# Mutations at the interface between a minibinder and a MarR family regulator

The starting design was a helical minibinder of 81 residues, set against strands, loops and an adjoining helix of a MarR family transcriptional regulator from Eubacteriales. All structures and outcomes described here were computed, and they remain plausible predictions that no measurement has confirmed.

Target sequence: MTTNEASKQVARYYHVWRETNRIYSDWAKKHDISYNALLILYSLWNAKHYCTQKMICDQWMLPKQTVNTILKEFEKKELVFFGSTPYDHRKRGIRLTDAGIAYAQDVIPKLMELETQAMEKMGKDRADALIENTALFIDYFKEGMNHE

Starting binder sequence: LRELAARLTSKYRHRGLTVGQVAEAILADLRREGHPRLAEAVQRAYERFAARNGSGSTTRKAKDDFLFAFQVASDEFEESQ

Co-folded model of the target and the binder:
């Protein structure tokens, strides 16, 4: 593959990536929440036991101040509450309240169902190829960056 | 059990109760609603919490810390079934 051909493929890849992000942005808009609020809600819904602010920041590559602001808004609306975590008593855990579960119930499970249905239509081989080829691109990109 | 734990948390979070009174009320509700084994697990979690933190506080922070421990204990109980 020539350098010019490779550049064109990078452009095509990032176009598809931007369209993927638009799906989530449009879903957030439909439910009258920000894109970042949707991501945080997704983390809280799917947490095994709880989230910490650090876990949410790391998962979505979001600035600490951005996550803190949205969590404060959720707290004011009584959608989340905070408590000491059992594994690091200095860290505050975050869970959905009863109201937060009811709120997220109309947003997150339907989104996850659509994600699952799309993946089911792809079938195992296409889904595996998508994931594995994307991971391979990321590995080569990181390899190049680490040698700089 | 997540929804049950969240409902009981909401029921008692804003009351003018001590941590110990909240724990007792939750345990009674769990037993009455047909969850005696979960109540036993939560009883043990409360005893650990109270040994470390006491049970007489009425502050929102102390109650939220217990309610958080209650919900984690409920999740761990469900996973062990």
């Amino acid at each position: 593959m020539t350098t010019n051909e490779a550049s064109k493929q990078v452009a095509r890849y990032y176009h598809v990536w931007r369209e993927t992000n638009r799906i989530y942005s449009d879903w957030a808009k439909k439910h009258d929440i920000s894109y970042n609020a949707l991501l945080i809600l997704y983390s809280l819904w799917n947490a095994k036991h709880y989230c910490t602010q650090k876990m949410i920041c790391d998962q979505w590559m979001l600035p600490k101040q951005t996550v803190n602001t949205i969590l404060k808004e959720f707290e004011k609306k009584e959608l989340v509450f905070f408590g000491s975590t059992p594994y690091d008593h200095r860290k505050r855990g975050i869970r959905l309240t009863d109201a937060g579960i009811a709120y997220a119930q109309d947003v997150i499970p339907k989104l996850m169902e659509l994600e699952t249905q799309a993946m089911e239509k792809m079938g195992k081989d296409r889904a595996d190829a998508l994931i594995e080829n994307t991971a391979l691109f990321i590995d080569y990109f990181k390899e190049g960056m680490n040698h700089e | 059990l997540r929804e049950l734990a969240a409902r009981l948390t909401s029921k008692y979070r804003h009351r003018g109760l001590t941590v110990g009174q909240v724990a007792e009320a939750i345990l009674a509700d769990l037993r009455r609603e047909g969850h005696p084994r979960l109540a036993e697990a939560v009883q043990r979690a409360y005893e650990r919490f109270a040994a470390r933190n006491g049970s007489g506080s009425t502050t929102r922070k102390a109650k939220d810390d217990f309610l958080f421990a209650f919900q984690v204990a409920s999740d761990e109980f469900e996973e062990s079934q």

The binder's fourth helix supplied most of the interface. At its centre, Phe68 lay against target Tyr50, Phe81, Gly83, Gly93, Ile94 and Arg95. Binder Gln71 and Asp75 also engaged Arg95, while Glu76 and Glu79 reached the target loops bearing His49 and Tyr87. The first helix added contacts with target Lys48, Phe81 and Asp98. Each round mutated the best design so far, the incumbent, and was judged against it.

## Round 1: Asp64Gly

Asp64Gly, in the fourth helix, ranked worse and was discarded. The aspartate had rested against target Phe81, whereas glycine only grazed Phe81, Phe82 and Gly83. Lost packing and glycine's low helix propensity probably outweighed a new hydrogen bond between binder Arg52 and target His89.

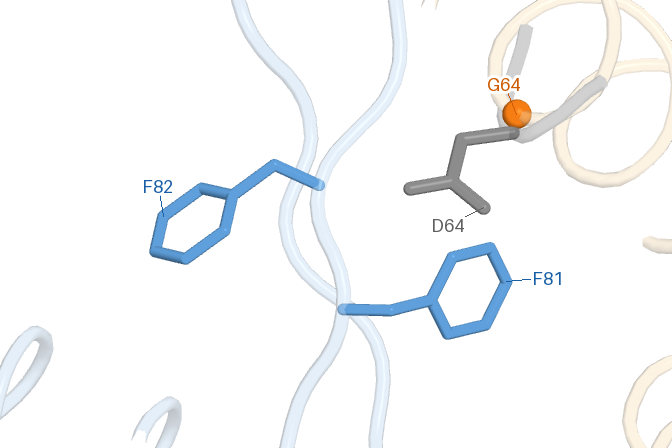
Asp64Gly beside target Phe81 and Phe82, with the old side chain in gray, the new residue in orange and the target's residues in blue. The close-ups each come from a single predicted structure, whose polar contacts are dashed; the text goes by what most predictions agree on, which may be fewer bonds.

## Round 2: Ser10Arg

Ser10Arg, in the first helix, left the ranking essentially unchanged and was not kept. Serine had scarcely reached target Asp98, while arginine lay against it and formed a salt bridge. Elsewhere, binder Glu79 lost its hydrogen bond to target His49, which may have cancelled the gain.

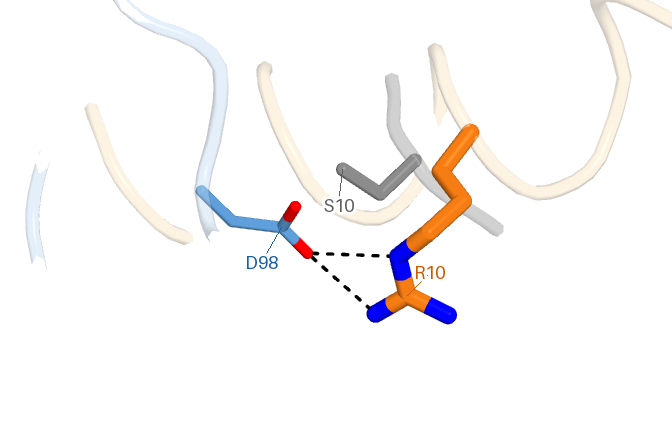
Ser10Arg shown with target Asp98.

## Round 3: Leu67Ile/Asp75His

With Leu67Ile/Asp75His, the design ranked far worse. In the incumbent, Leu67 had brushed target Phe81, and Asp75 had lain against target His49 while pairing with Arg95. The variant could not be placed reliably on the target, so its contacts were unknown. Loss of the salt bridge was a plausible cause, but so was a β-branched isoleucine within the fourth helix.

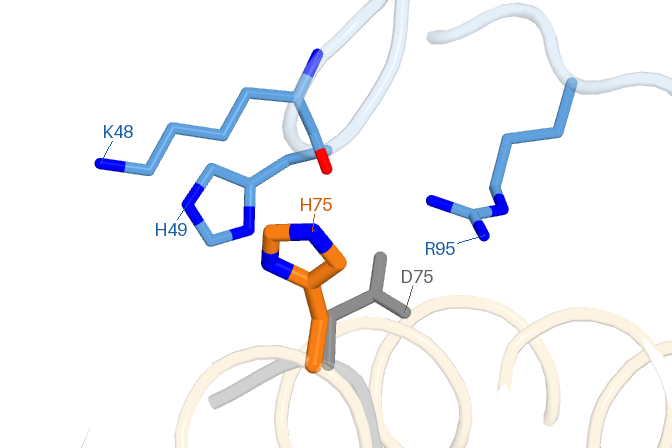
Asp75His with target Lys48, His49 and Arg95.

## Round 4: Glu3Arg

The modelled interface improved with Glu3Arg, and this variant became the incumbent. The first-helix glutamate had made only glancing contact with target Ile101. Arginine packed against that residue and formed a salt bridge with target Asp98, and binder Arg52 gained a hydrogen bond to target His89. A long, positive side chain appeared to suit a patch where an acid adjoins a hydrophobic residue.

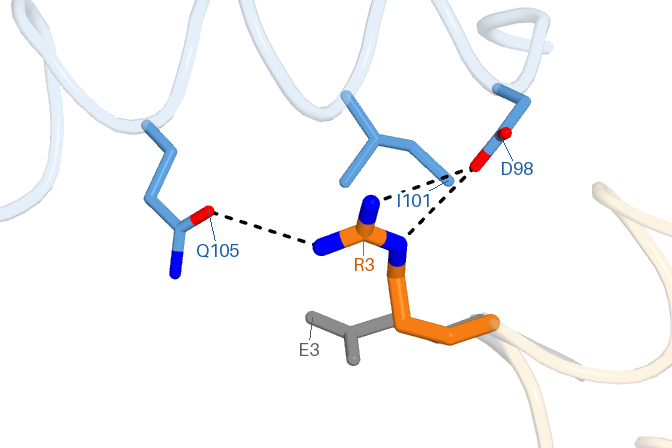
Glu3Arg with target Asp98, Ile101 and Gln105.

## Round 5: Asp64Glu/Glu76Asp

Asp64Glu/Glu76Asp made the modelled interface deteriorate sharply. Binder position 64 touched the target only lightly, around Phe81, both before and after. The shorter Asp76, however, gave up the glutamate's packing against target His49 and its hydrogen bond to Tyr87. Binder Arg52 also lost its contacts with target His89, and Asp75 its packing against His49.

New contacts from binder Arg13 to target Phe81 and from binder Glu79 to target Lys48 did not compensate. Both mutations preserved charge, which pointed to side-chain length, although this round could not divide the cost between them.

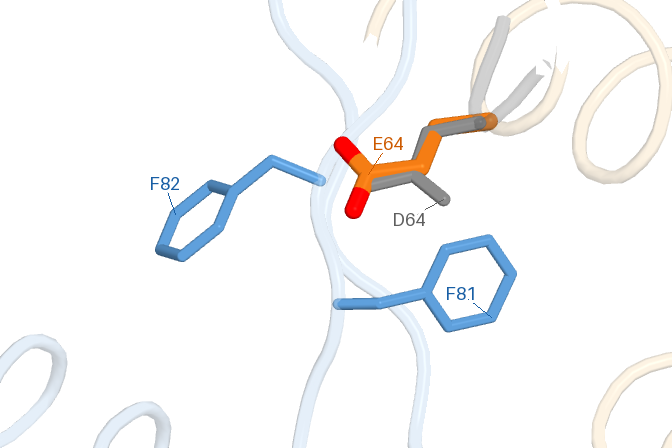
Asp64Glu next to target Phe81 and Phe82.

## Round 6: Glu79Lys

Glu79Lys, a charge reversal near the binder's C terminus, weakened the modelled interaction. Glutamate had both packed against and hydrogen-bonded to target His49; lysine instead lay against target Lys48. Binder Asp75 also lost its packing against His49, although Arg2 gained a hydrogen bond to the backbone of target Leu44. Giving up the histidine to sit beside another positive charge was probably a poor exchange.

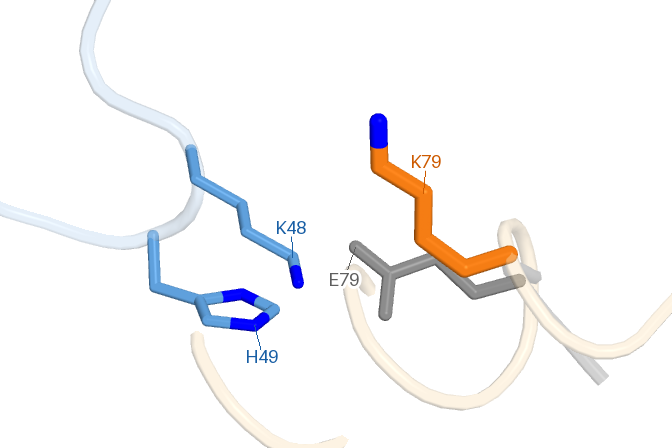
Glu79Lys with target Lys48 and His49.

## Round 7: Phe68Met

Phe68Met ranked better and was carried forward alongside Glu3Arg. Methionine met the same target residues as phenylalanine had: Tyr50, Phe81, Gly83, Gly93, Ile94 and Arg95. Its own contacts therefore did not explain the gain. The flexible side chain may have let the binder settle more comfortably over the two strand glycines, since binder Leu67 now packed against target Phe81 and binder His14 hydrogen-bonded to target Glu78.

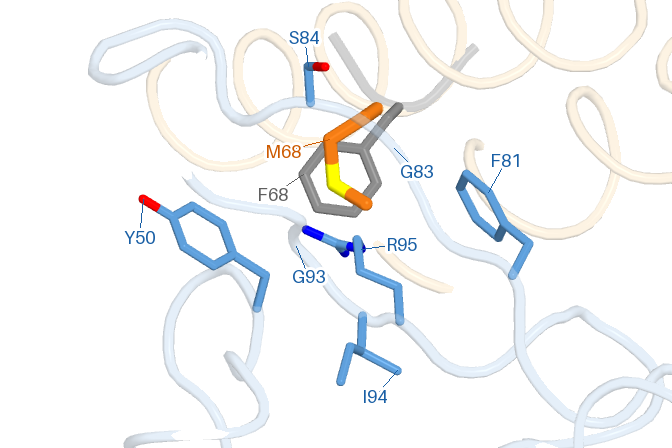
Phe68Met among target Tyr50, Phe81, Gly83, Ser84, Gly93, Ile94 and Arg95.

## Round 8: Ser10Arg/Gln71Asp

The modelled interaction became much weaker with Ser10Arg/Gln71Asp. Each new residue formed a salt bridge, Arg10 with target Asp98 and Asp71 with target Arg95. However, aspartate lacked the glutamine's packing against target Phe81, and target His49 lost its packing with binder Asp75 and its hydrogen bond with Glu79. Because Ser10Arg alone had been neutral in an earlier incumbent, the shortening at position 71 was the likelier cause.

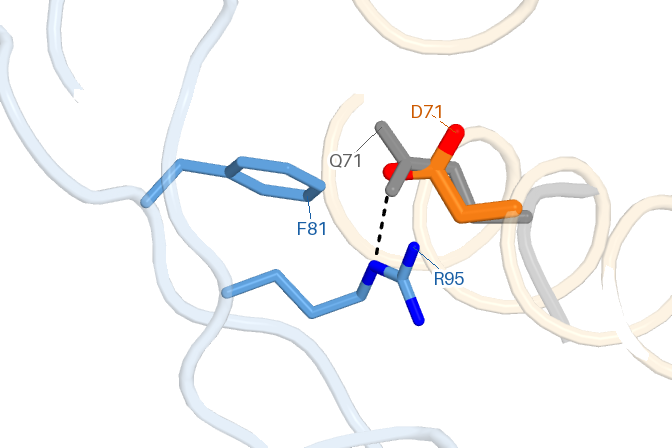
Gln71Asp beside target Phe81 and Arg95.

## Round 9: Arg7Tyr/Ala69Gln

Arg7Tyr/Ala69Gln ranked about level with the incumbent, which was retained. Binder position 7 remained at the margin of target Asp98 with either side chain. Gln69 packed against target Pro86, which alanine had hardly reached, and hydrogen-bonded to target Ser84. Binder Asp65 lost its bond to that serine's side chain, so one partner seemed merely to have replaced another.

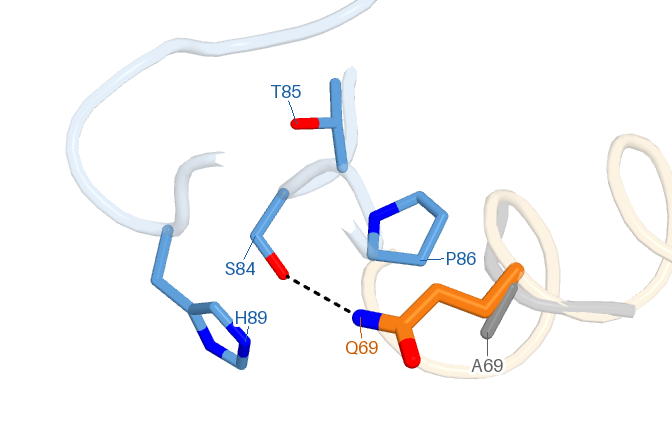
Ala69Gln with target Ser84, Thr85, Pro86 and His89.

## Round 10: Glu76Asp

On its own, Glu76Asp ranked worse. Glutamate had packed against target His49 and Tyr87 and hydrogen-bonded to the tyrosine, whereas aspartate made only a hydrogen bond to His49. Binder Glu79 traded its bond to His49 for a salt bridge with target Lys48, and Asp75 lost its packing against the histidine. As in round 5, the shorter acid apparently could not span the two loops.

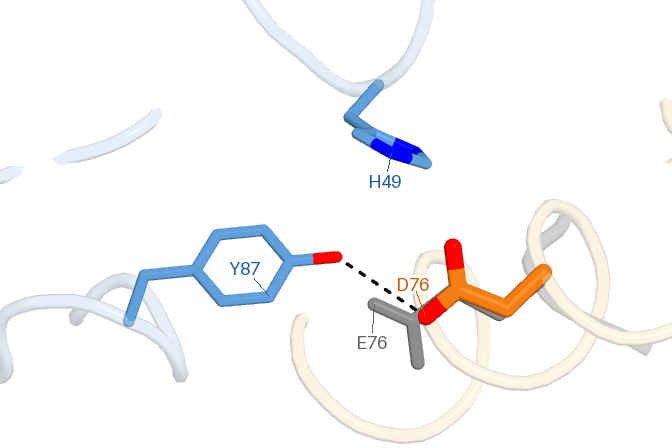
Glu76Asp shown with target His49 and Tyr87.

## Round 11: Ser10Tyr

A large deterioration of the modelled interface followed Ser10Tyr. Serine had lightly touched target Thr97 and Asp98, and tyrosine found no lasting partner. The contacts from binder His14 to target Glu78 and from binder Leu67 to target Phe81 both disappeared. The rigid ring may have disturbed the binder's seating in a way that the flexible arginine of round 2 had not.

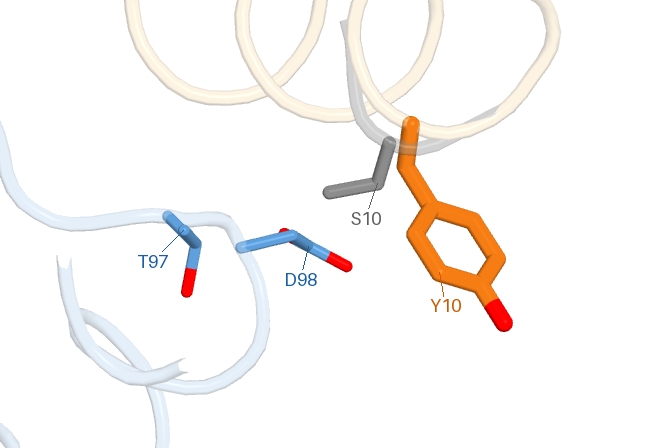
Ser10Tyr with target Thr97 and Asp98.

## Round 12: Arg2Trp

Arg2Trp made no appreciable difference to the ranking and was not adopted. Arginine had hydrogen-bonded to the backbone of target Ala47 and Lys48, while lying near the like charge of target Arg95. Tryptophan instead packed against target Trp45, Leu96 and Ile101. This hydrophobic gain was perhaps offset by the loss of those backbone bonds, of binder Arg3's packing against Ile101, and of binder Glu79's bond to target His49.

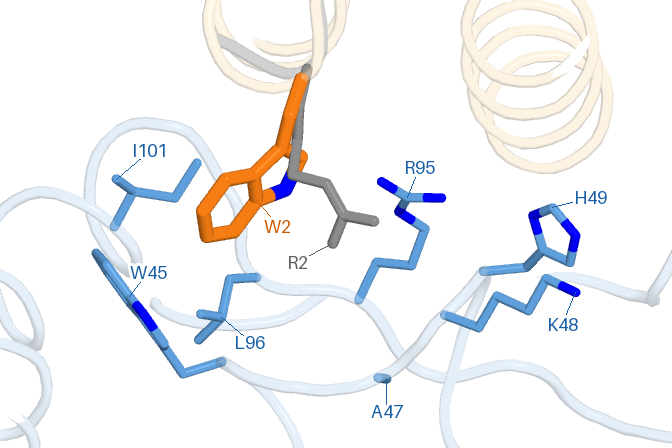
Arg2Trp among target Trp45, Ala47, Lys48, His49, Arg95, Leu96 and Ile101.

## Round 13: Asp65Asn/Gln71Glu

Asp65Asn/Gln71Glu strengthened the modelled interaction, and both mutations entered the incumbent. Asn65 preserved the aspartate's packing against target Ser84 and its hydrogen bonds to that residue's backbone and side chain. Glu71 still lay against target Phe81 and Arg95, but the hydrogen bond to Arg95 became a salt bridge. Adding charge without sacrificing reach was an attractive explanation, although neither mutation was tested alone.

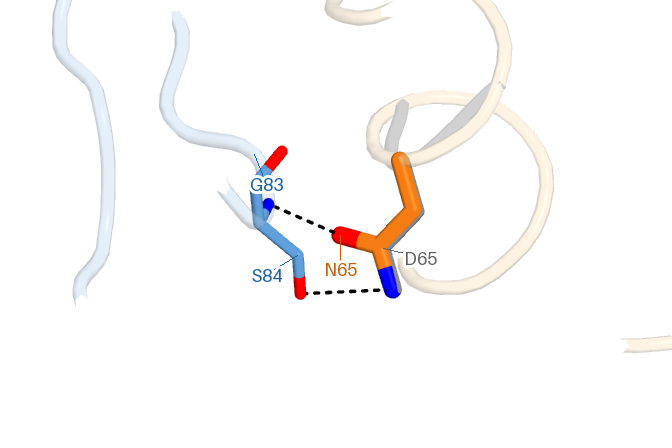
Asp65Asn beside target Gly83 and Ser84.

## Round 14: Glu71Asp

The Glu71Asp variant ranked far worse. Aspartate kept the salt bridge with target Arg95 but no longer packed against Phe81, and binder Glu76 lost its packing against target His49. New contacts from binder Ser10 to the backbone of target Asp98 and from binder Arg13 to Phe81 did not make up the difference. Together with round 8, this suggested that charge at position 71 was insufficient without the length to cover Phe81.

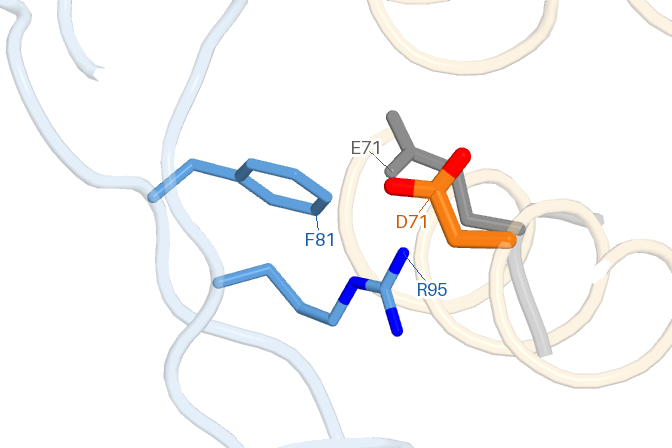
Glu71Asp with target Phe81 and Arg95.

## Round 15: Arg2Phe/His14Phe

The modelled interface deteriorated with Arg2Phe/His14Phe. In this incumbent, Arg2 had hydrogen-bonded to the backbone of target Trp45; phenylalanine, unlike the earlier tryptophan, made no persistent contact. In a binder loop, Phe14 lay against target Glu78 but could not reproduce the histidine's hydrogen bond. Binder Leu67 also lost its packing against target Phe81. Either missing polar contact could have contributed.

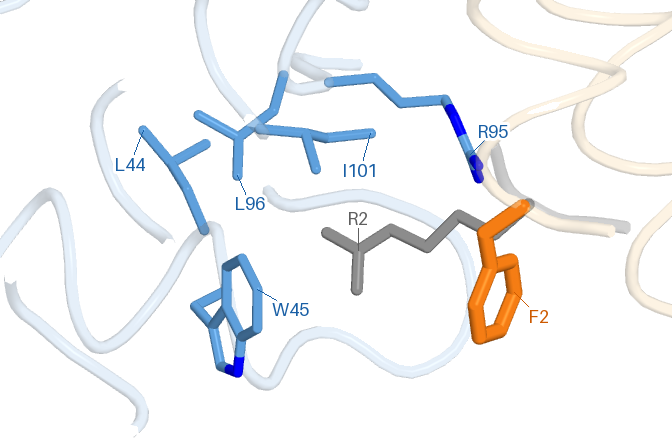
Arg2Phe with target Leu44, Trp45, Arg95, Leu96 and Ile101.

## Round 16: Ser10Asn/Glu71Ile

Ser10Asn/Glu71Ile greatly weakened the modelled interaction. Isoleucine retained the packing against target Phe81 and Arg95 but could not form the salt bridge. Asn10 pressed against target Asp98, which serine had only skimmed, while binder Arg3 lost its contacts with Asp98 and Ile101 and binder His14 its bond to target Glu78. A new salt bridge from binder Glu79 to target Lys48 was not enough. The cost may have arisen at position 71, around the first helix, or at both.

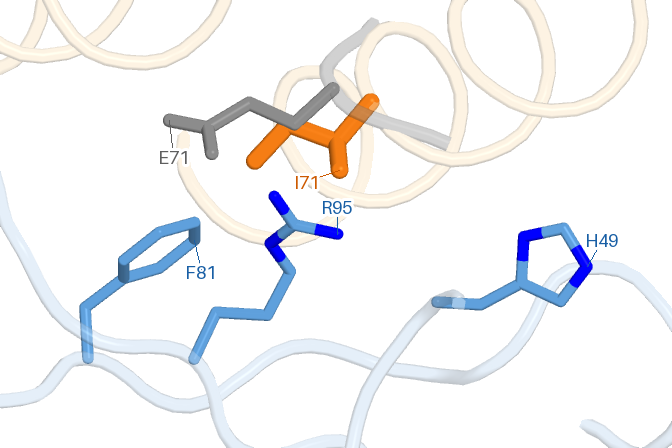
Glu71Ile with target His49, Phe81 and Arg95.

## The final design

The best design was the incumbent from round 13, carrying Glu3Arg/Asp65Asn/Phe68Met/Gln71Glu. It ranked far better than the starting design, and its interface was predicted with confidence.

Final binder sequence: LRRLAARLTSKYRHRGLTVGQVAEAILADLRREGHPRLAEAVQRAYERFAARNGSGSTTRKAKDNFLMAFEVASDEFEESQ

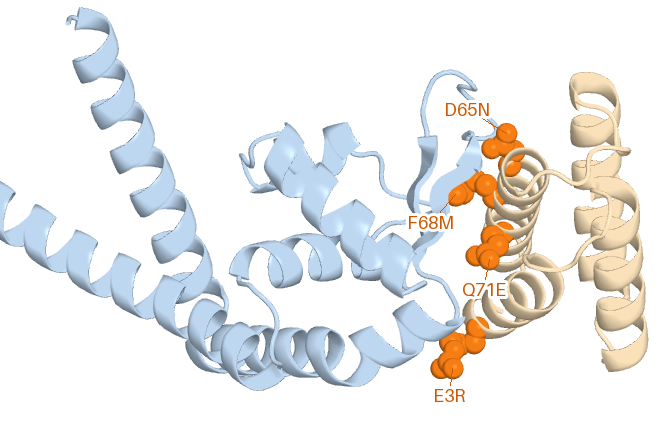
The whole final complex, with the target in pale blue, the binder in pale orange and the side chains that differ from the start as orange spheres.

## What the target wants from a binder

The predictions favored a helix laid across target Phe81 and Arg95. At its centre, binder position 68 did better with flexible, hydrophobic methionine than with phenylalanine, while Asp64 and Leu67 added packing against Phe81. Position 71 was best served by a long polar side chain that reached both target residues, with glutamate in the best design and Asp75 supplying another acid for Arg95.

Around this core, the predictions favored a hydrogen-bonding residue at binder position 65 for target Ser84, and glutamates at 76 and 79 for the loops bearing target His49 and Tyr87. Away from that helix, they favored arginine at position 3, facing target Asp98 and Ile101, and the best design retained the hydrogen bonds made by binder Arg2 and His14.

The changes they disfavored were shortening position 71 or 76 to aspartate, glycine at 64, lysine at 79 and tyrosine at 10. Paired mutations that removed an acid facing Arg95, or placed phenylalanines at 2 and 14, also fared poorly. Extra contacts at binder positions 2, 10 and 69 brought no predicted benefit when existing ones were lost, so a new contact was best judged by what happened across the whole interface.